The target was VgrG, a type VI secretion system tip protein from Commensalibacter.

Target sequence: MGMFDVVDEATKALLTGKGLGVSGSGHNRYHLSISGCNTDIDVQSFQGVESLSNPFIYQIRFTSIDSTITPQDVLNCPAKFFFQDPSDLEPQRRVYGVIISFAKISSSKDQTAYSVTLEPRLALLRKTQYTSIFQNQSIPQIVEKVLRDRHRLEGQDFHFDLKHTYPAHEQDMQYKETDYDFIARKLAWDGIWYRFDMDSRLELDVVVFSD

Starting minibinder sequence: MRIIDRSWADMPESIEELAAELPSRSSSYSIVFEDDDNGDLIVWIYAGDGIEAVFVFRNFRDR

A model of the two together, with the target as the first chain:
């Protein structure tokens, strides 16, 4: 393996089509698509982390011949990240979400390297702090109200798979905290955990609450 | 630590399927996905404070 030649040979391959993900399509198995961004994206590497009761994070490094991609082009945009070998008719794995962070890493004569994070839409609940009082509602009801009323999520965007019925509380207070922090601590109080499913028909991430 | 080689075509659609293959009694997994230098998928499964298993999904036909 000519690792020490990779920088120059990779650059030459991009210019001539040799060793490119497109020309060497058997080596390109990871595909990122960002809604509203028509630029060719060539995924170079990634790391994704998933665990229960945490929003997943996929850090994805990619290159493009377009050196002019800006945060405004990609931040908060829907995106999809597919695990698909060129010989596959369909992806083996699909990850849907939104672009939460963006960085321009480096630029060469022929291509520019960028990095983004792909996270679930639930991560957007971390943007703003609120103060609210909820009365005579159970924790699942409060969580649903927050998701529907403030974040305009609907029945296709979240799902409750609960075995138990939870009591209404006379009052629950959200005080100078994000909706994410608020619902996360409330869910933890009842022992309700969450995870994410992917809806390939709607091309959306789905948060699933369970006990 | 267990190292489990799989064909790319056998990659499960959901993360729960990978965890269910493990004998561990931990109900809480942290899972890290990354590519290697060959473009194969490496999946690290952490349970508690250690690595429980590593799955490597390879495309044997392109090798």
């Amino acid at each position: 393996m000519g690792m020490f030649d990779v920088v120059d040979e990779a650059t030459k391959a991009l210019l001539t089509g040799k060793g490119l993900g497109v020309s060497g399509s058997g080596h390109n198995r990871y595909h990122l698509s960002i809604s509203g961004c028509n630029t060719d994206i060539d995924v170079q590497s990634f790391q994704g982390v998933e665990s229960l009761s945490n929003p997943f994070i996929y850090q994805i490094r990619f290159t493009s011949i377009d050196s002019t991609i800006t945060p405004q082009d990609v931040l908060n945009c829907p995106a999809k990240f597919f695990f698909q070998d060129p010989s596959d008719l369909e992806p083996q794995r699909r990850v849907y979400g939104v672009i939460i962070s963006f960085a321009k890493i480096s630029s060469s004569k022929d291509q520019t390297a960028y990095s983004v994070t792909l996270e679930p839409r639930l991560a957007l609940l971390r943007k703003t702090q609120y103060t609210s009082i909820f009365q005579n509602q159970s924790i699942p009801q409060i969580v649903e109200k927050v998701l529907r009323d403030r974040h305009r999520l609907e029945g296709q965007d979240f799902h409750f798979d609960l075995k138990h019925t939870y009591p209404a509380h006379e009052q629950d207070m959200q005080y100078k905290e994000t909706d994410y922090d608020f619902i996360a601590r409330k869910l933890a109080w009842d022992g309700i955990w969450y995870r994410f499913d992917m809806d390939s028909r709607l091309e959306l991430d789905v948060v699933v609450f369970s006990d | 630590m267990r190292i489990i080689d799989r064909s790319w075509a056998d990659m499960p659609e959901s993360i729960e399927e990978l965890a269910a293959e493990l004998p561990s009694r931990s109900s809480s997994y942290s899972i890290v996905f990354e590519d290697d230098d060959n473009g194969d998928l490496i999946v690290w499964i952490y349970a508690g404070d250690g690595i429980e298993a590593v799955f490597v999904f390879r495309n044997f036909r392109d090798r």

All structures and effects described here were computed, and none was confirmed by experiment.

The first mutant changed the binder from S to G at position 28 and from S to L at position 30. Predicted affinity rose. Loop position 28 had no lasting contact with the target as either residue. In the second strand, S30 had grazed target V49, E50 and S51, and L30 brushed those and M3 as well. Binder E16 gained packing against target R195, while binder W8 lost a hydrogen bond to target D88. Leucine may have suited the nonpolar V49 and M3, but neither mutation was tested alone. Both were carried forward as the baseline.

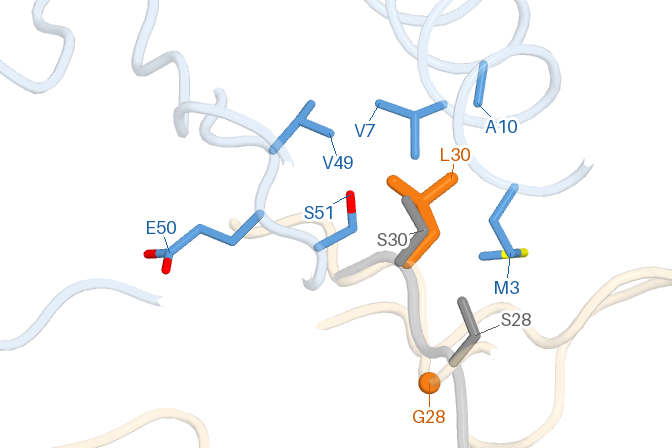
S to L at position 30 and S to G at position 28 near target M3, V49, E50 and S51, with old side chains gray, new ones orange and target residues blue. Dashes in these pictures mark polar contacts in a single prediction; only those that persist from model to model count as bonds in the text.

E to W at position 34 was expected to reduce affinity greatly. The binder's E34, in the second strand, had lain against target Q47 and formed a hydrogen bond with it. With tryptophan, the complex could not be modelled reliably. A bulky ring was probably a poor substitute for a carboxylate that could pair with the glutamine amide. The baseline was kept.

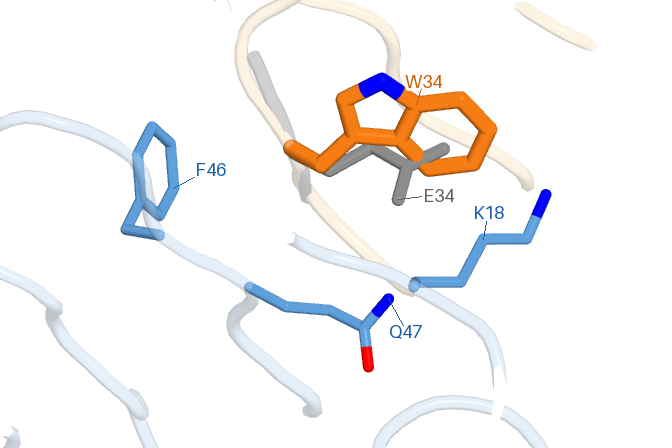
E to W at position 34, overlaid on the baseline pose beside target K18, F46 and Q47.

With Y to F at position 29, predicted affinity was lower. Both rings only skimmed target E50, S51 and L52 from this binder loop. New packing appeared between binder I3 and target L14 and between binder V54 and target L15, yet brought no net benefit. The tyrosine hydroxyl seemed to matter in a way the contacts did not explain, and Y29 stayed.

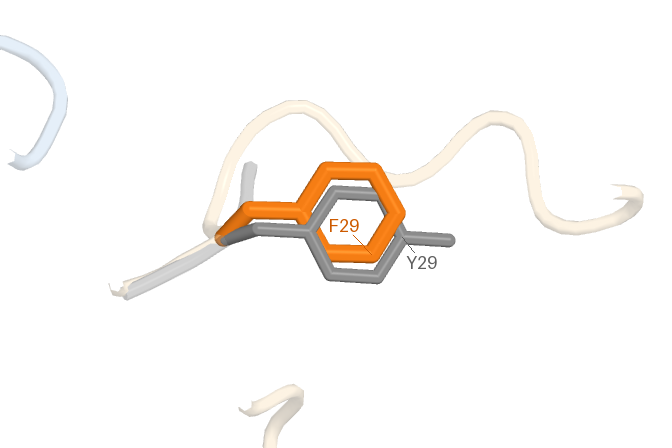
Y to F at position 29, with no target residue near enough to be drawn.

The mutant with A to R at position 19 outperformed the baseline in silico. A19, in the binder's first helix, had made no consistent contact, whereas arginine reached target L52. Its long aliphatic stem could plausibly cover the leucine while leaving the charged tip in water. A backbone hydrogen bond from binder E13 to target R93 was lost. R19 joined G28 and L30 in the new baseline.

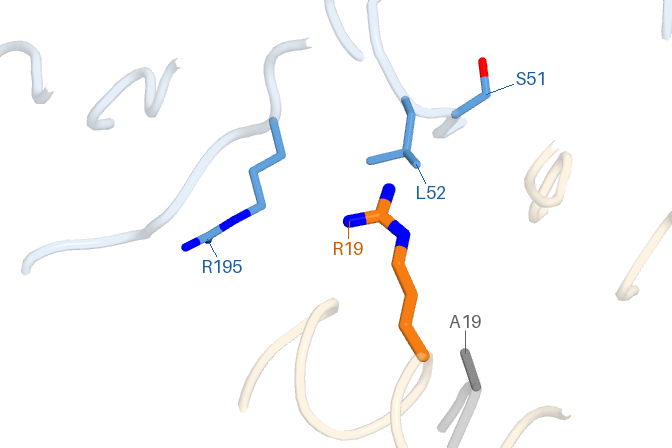
A to R at position 19, with target S51, L52 and R195.

Predicted affinity fell sharply for M to P at position 11. From a binder loop, M11 had nestled against target F83 and Q92 and made a backbone hydrogen bond to Q92. The mutant had no dependable docked structure. Proline is shorter, restricts the backbone and lacks an amide hydrogen, any of which could have disturbed these contacts. The mutation was dropped.

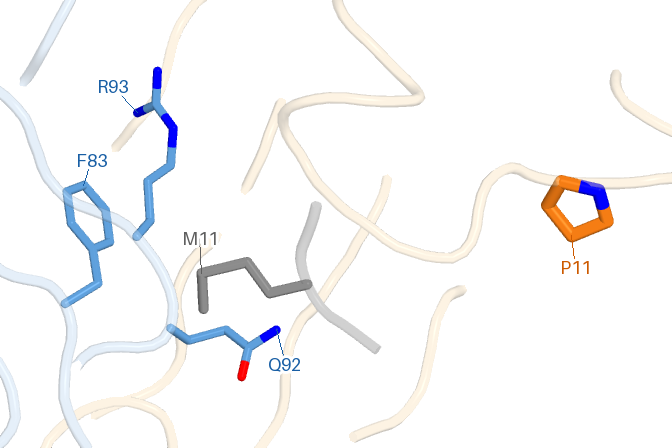
M to P at position 11, overlaid on the baseline pose near target F83, Q92 and R93.

D to A at position 36 was computed to be strongly unfavorable, and the binder's placement became uncertain. D36, at the end of the second strand, had no persistent contact with the target, so no lost interaction accounted for the result. An indirect effect on the adjoining turn was possible. The baseline retained D36.

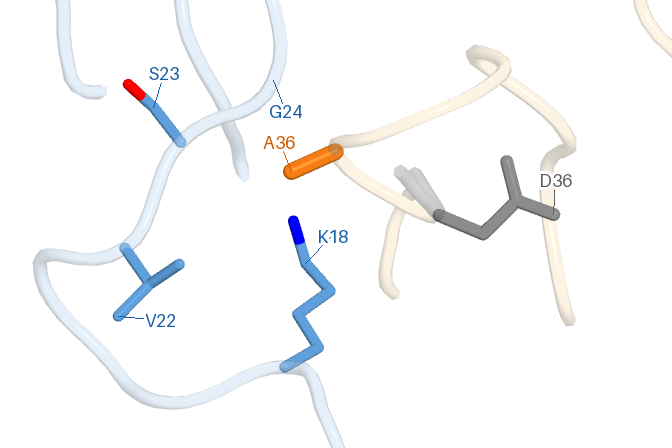
D to A at position 36, overlaid on the baseline pose near target K18, V22, S23 and G24.

For F to G at position 33, predicted affinity was far lower. The binder's F33 ring had sat among target F46, E50, Y58 and R93, while its backbone paired with target G48. No trustworthy complex emerged with glycine. Removing the ring likely emptied a site lined by aromatic rings and long side chains, and glycine's flexibility may also have loosened the strand. F33 was kept.

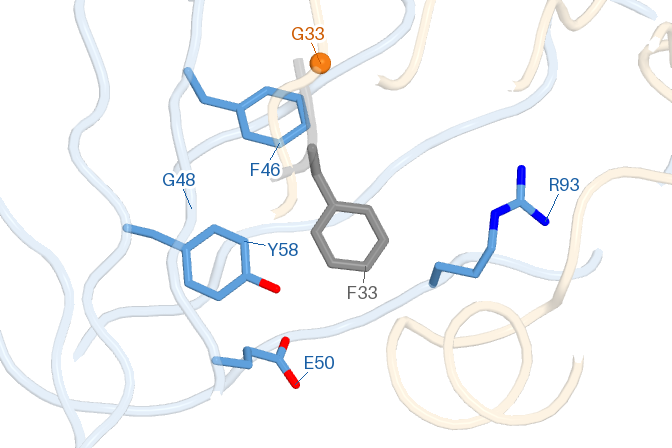
F to G at position 33, with target F46, G48, E50, Y58 and R93.

The next mutant combined I to K at position 15 with D to Q at position 40 and underperformed by a wide margin in silico. In the helix, I15 had rested against target E50, and K15 formed a salt bridge with it instead. In the third strand, D40 had made a salt bridge to target R29 and a backbone hydrogen bond to target Y30, but neutral Q40 merely grazed target L20 and R29.

The binder also shifted. Its L30 gained packing with target S51, and its D35 gained hydrogen bonds to target Y30 and F46. However, binder W8, E16 and R19 lost their packing with target Q84, R195 and L52, respectively. The new salt bridge evidently did not offset the losses, although the two mutations could not be judged separately. Neither was retained.

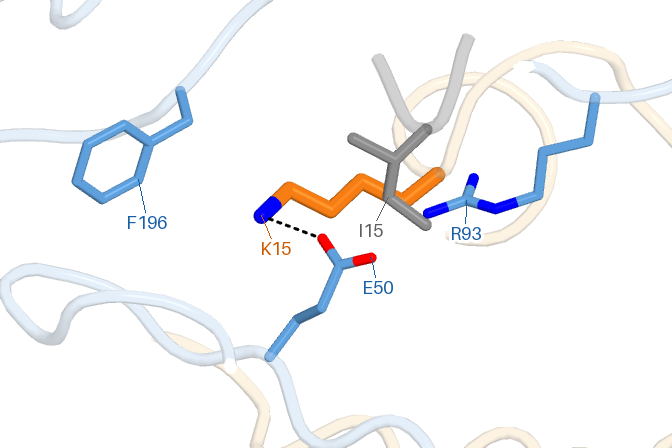
I to K at position 15, with target E50, R93 and F196.

Y to N at position 29 was expected to reduce affinity severely, and it left the binding mode unresolved. The binder's Y29 had only marginal contact with target E50, S51 and L52. Since phenylalanine had cost less than asparagine, the ring may have helped to shape the binder's loop, with the hydroxyl adding something further. The baseline was unchanged.

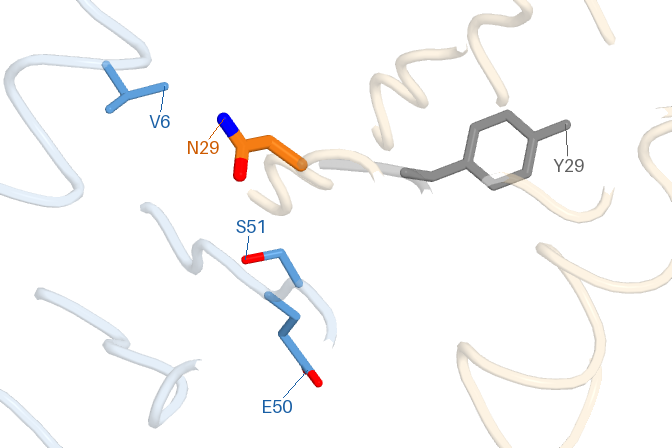
Y to N at position 29, overlaid on the baseline pose near target V6, E50 and S51.

D to S at position 35 left predicted affinity about the same. D35, in the binder's second strand, had lain against target Y30, S45 and F46 and hydrogen bonded to the F46 backbone. Serine kept all of this except the S45 packing and added a backbone-to-backbone bond with F46, while binder F33 lost its packing with target Y58. A small polar side chain apparently sufficed, with or without charge. The baseline kept D35.

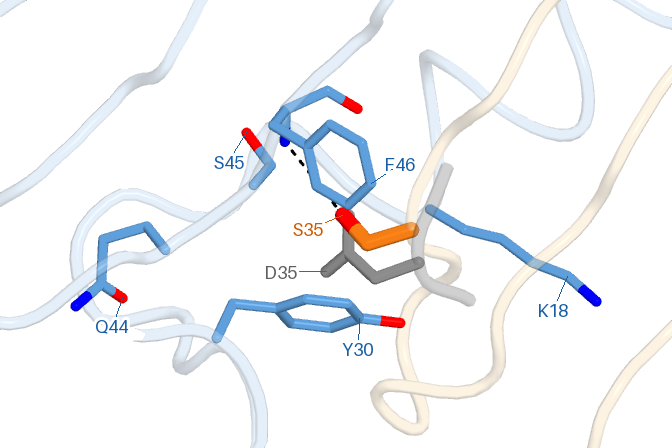
D to S at position 35, with target Y30, Q44, S45 and F46.

Pairing I to L at position 31 with W to A at position 44 made predicted affinity fall steeply. Binder I31 had shared a backbone hydrogen bond with target E50, and W44, in the third strand, had leaned on target L15. The mutant could not be docked with any certainty. Leucine favors strands less than isoleucine does, and alanine removes a large nonpolar surface, so either could have been responsible. Both were discarded.

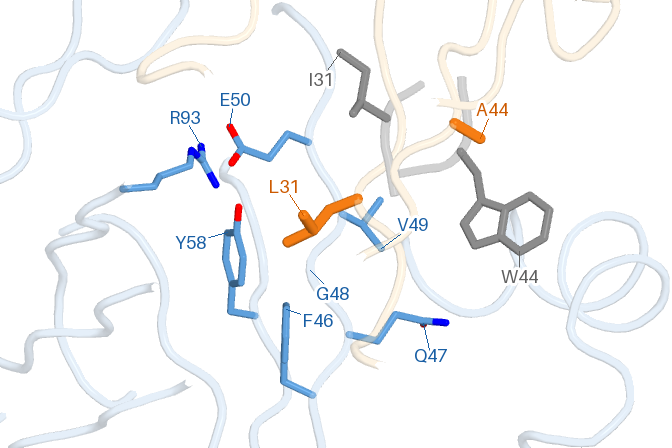
I to L at position 31 and W to A at position 44, overlaid on the baseline pose near target F46, Q47, G48, V49 and E50.

L to H at position 30 together with E to S at position 34 was computed to be unfavorable. Histidine still met target V49, as leucine did in the baseline. Serine lost the hydrogen bond to target Q47 and only brushed F46 and Q47. Binder F33 also lost its packing with target F46, though binder I3, I42 and V56 gained contacts with target K18, L15 and L20, respectively. Like tryptophan, serine may have lacked glutamate's fit to Q47, but a more polar residue beside V49 could also have contributed. The baseline stood.

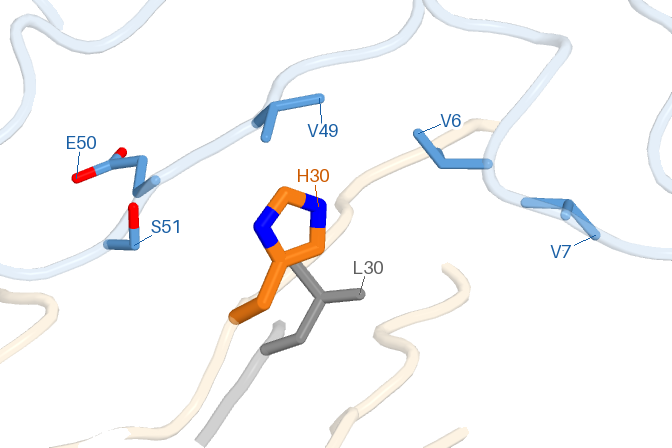
L to H at position 30, with target V6, V7, V49, E50 and S51.

Predicted affinity was much lower with E to Q at position 13 and Y to H at position 29. Both binder loop residues had been peripheral, E13 near target Q92, R93 and R94, and Y29 near target E50, S51 and L52. The mutant gave no credible bound arrangement. This matched the earlier replacements of Y29, though losing a negative charge near two arginines might also have mattered. Neither mutation was adopted.

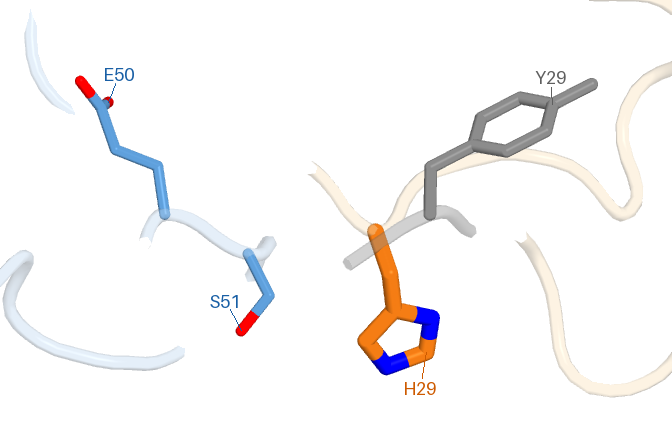
Y to H at position 29, overlaid on the baseline pose near target E50 and S51.

A mutant carrying L to F at position 30 and I to L at position 31 underperformed heavily in silico. These binder residues had supplied packing with target V49 and backbone pairing with target E50, and after the change no reliable complex was found. Phenylalanine may have crowded the site, or leucine may have weakened the strand. L31 had now appeared in two strongly unfavorable mutants, but never alone. The baseline was kept.

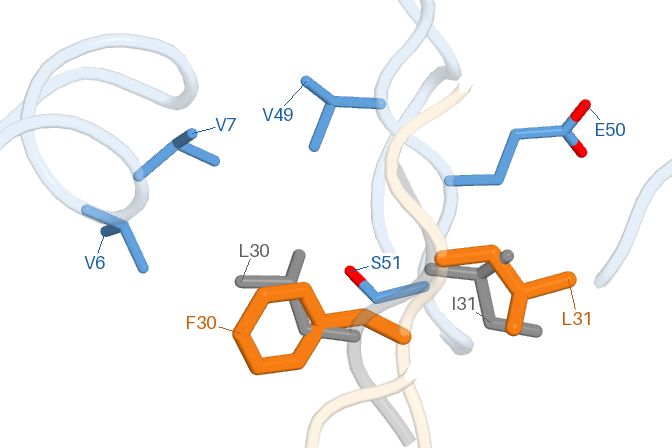
L to F at position 30 and I to L at position 31, overlaid on the baseline pose near target V49, E50 and S51.

With V to T at position 32 and D to Y at position 36, predicted affinity fell. Binder V32 had contacted target Q47 and V49, whereas threonine kept only V49. Y36 grazed target K12, where aspartate had had no regular partner. Binder Y46 gained a hydrogen bond to the target V6 backbone, and binder I51 gained packing with target D8 and T11. Along the second strand, however, L30 lost its packing with target V49, F33 lost its packing with target E50, and E34 lost its hydrogen bond to target Q47. The added peripheral contacts seemed a poor trade for these, and both mutations were dropped.

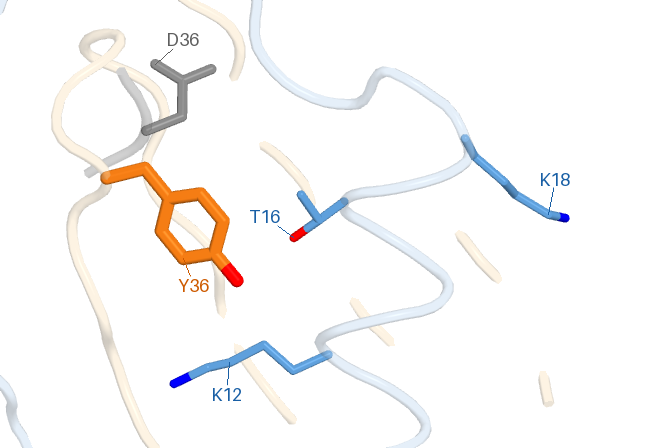
D to Y at position 36, with target K12, T16 and K18.

The best design carried R19, G28 and L30. Its predicted affinity was far higher than that of the starting binder, and its interface was modelled with confidence.

Final sequence: MRIIDRSWADMPESIEELRAELPSRSSGYLIVFEDDDNGDLIVWIYAGDGIEAVFVFRNFRDR

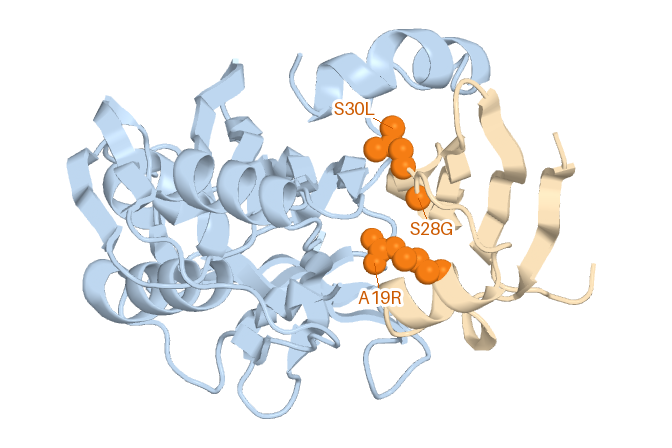
The final complex, with the target pale blue, the binder pale orange and the side chains that differ from the start as orange spheres.

The predictions favored a binder strand running along target F46 to E50, with backbone pairing at binder positions 31 and 33. That strand did best with a large aromatic residue at 33 facing target F46 and Y58, glutamate at 34 for target Q47, and a small polar residue at 35. The aliphatic L30 and V32 beside target V49 and the branched I31 were also preferred, though these were tested only in pairs.

Around the strand, the favored design placed binder W8, M11 and L41 against target F83, an acidic D40 opposite target R29, and W44 against target L15. Its helix offered I15 to target E50, E16 to target R195 and the long R19 side chain to target L52.

The predictions argued against glycine at 33, proline at 11, tryptophan at 34, and replacing binder Y29 or D36 despite their scant contacts. New peripheral contacts or a new salt bridge did not raise predicted affinity when established interactions were lost alongside them.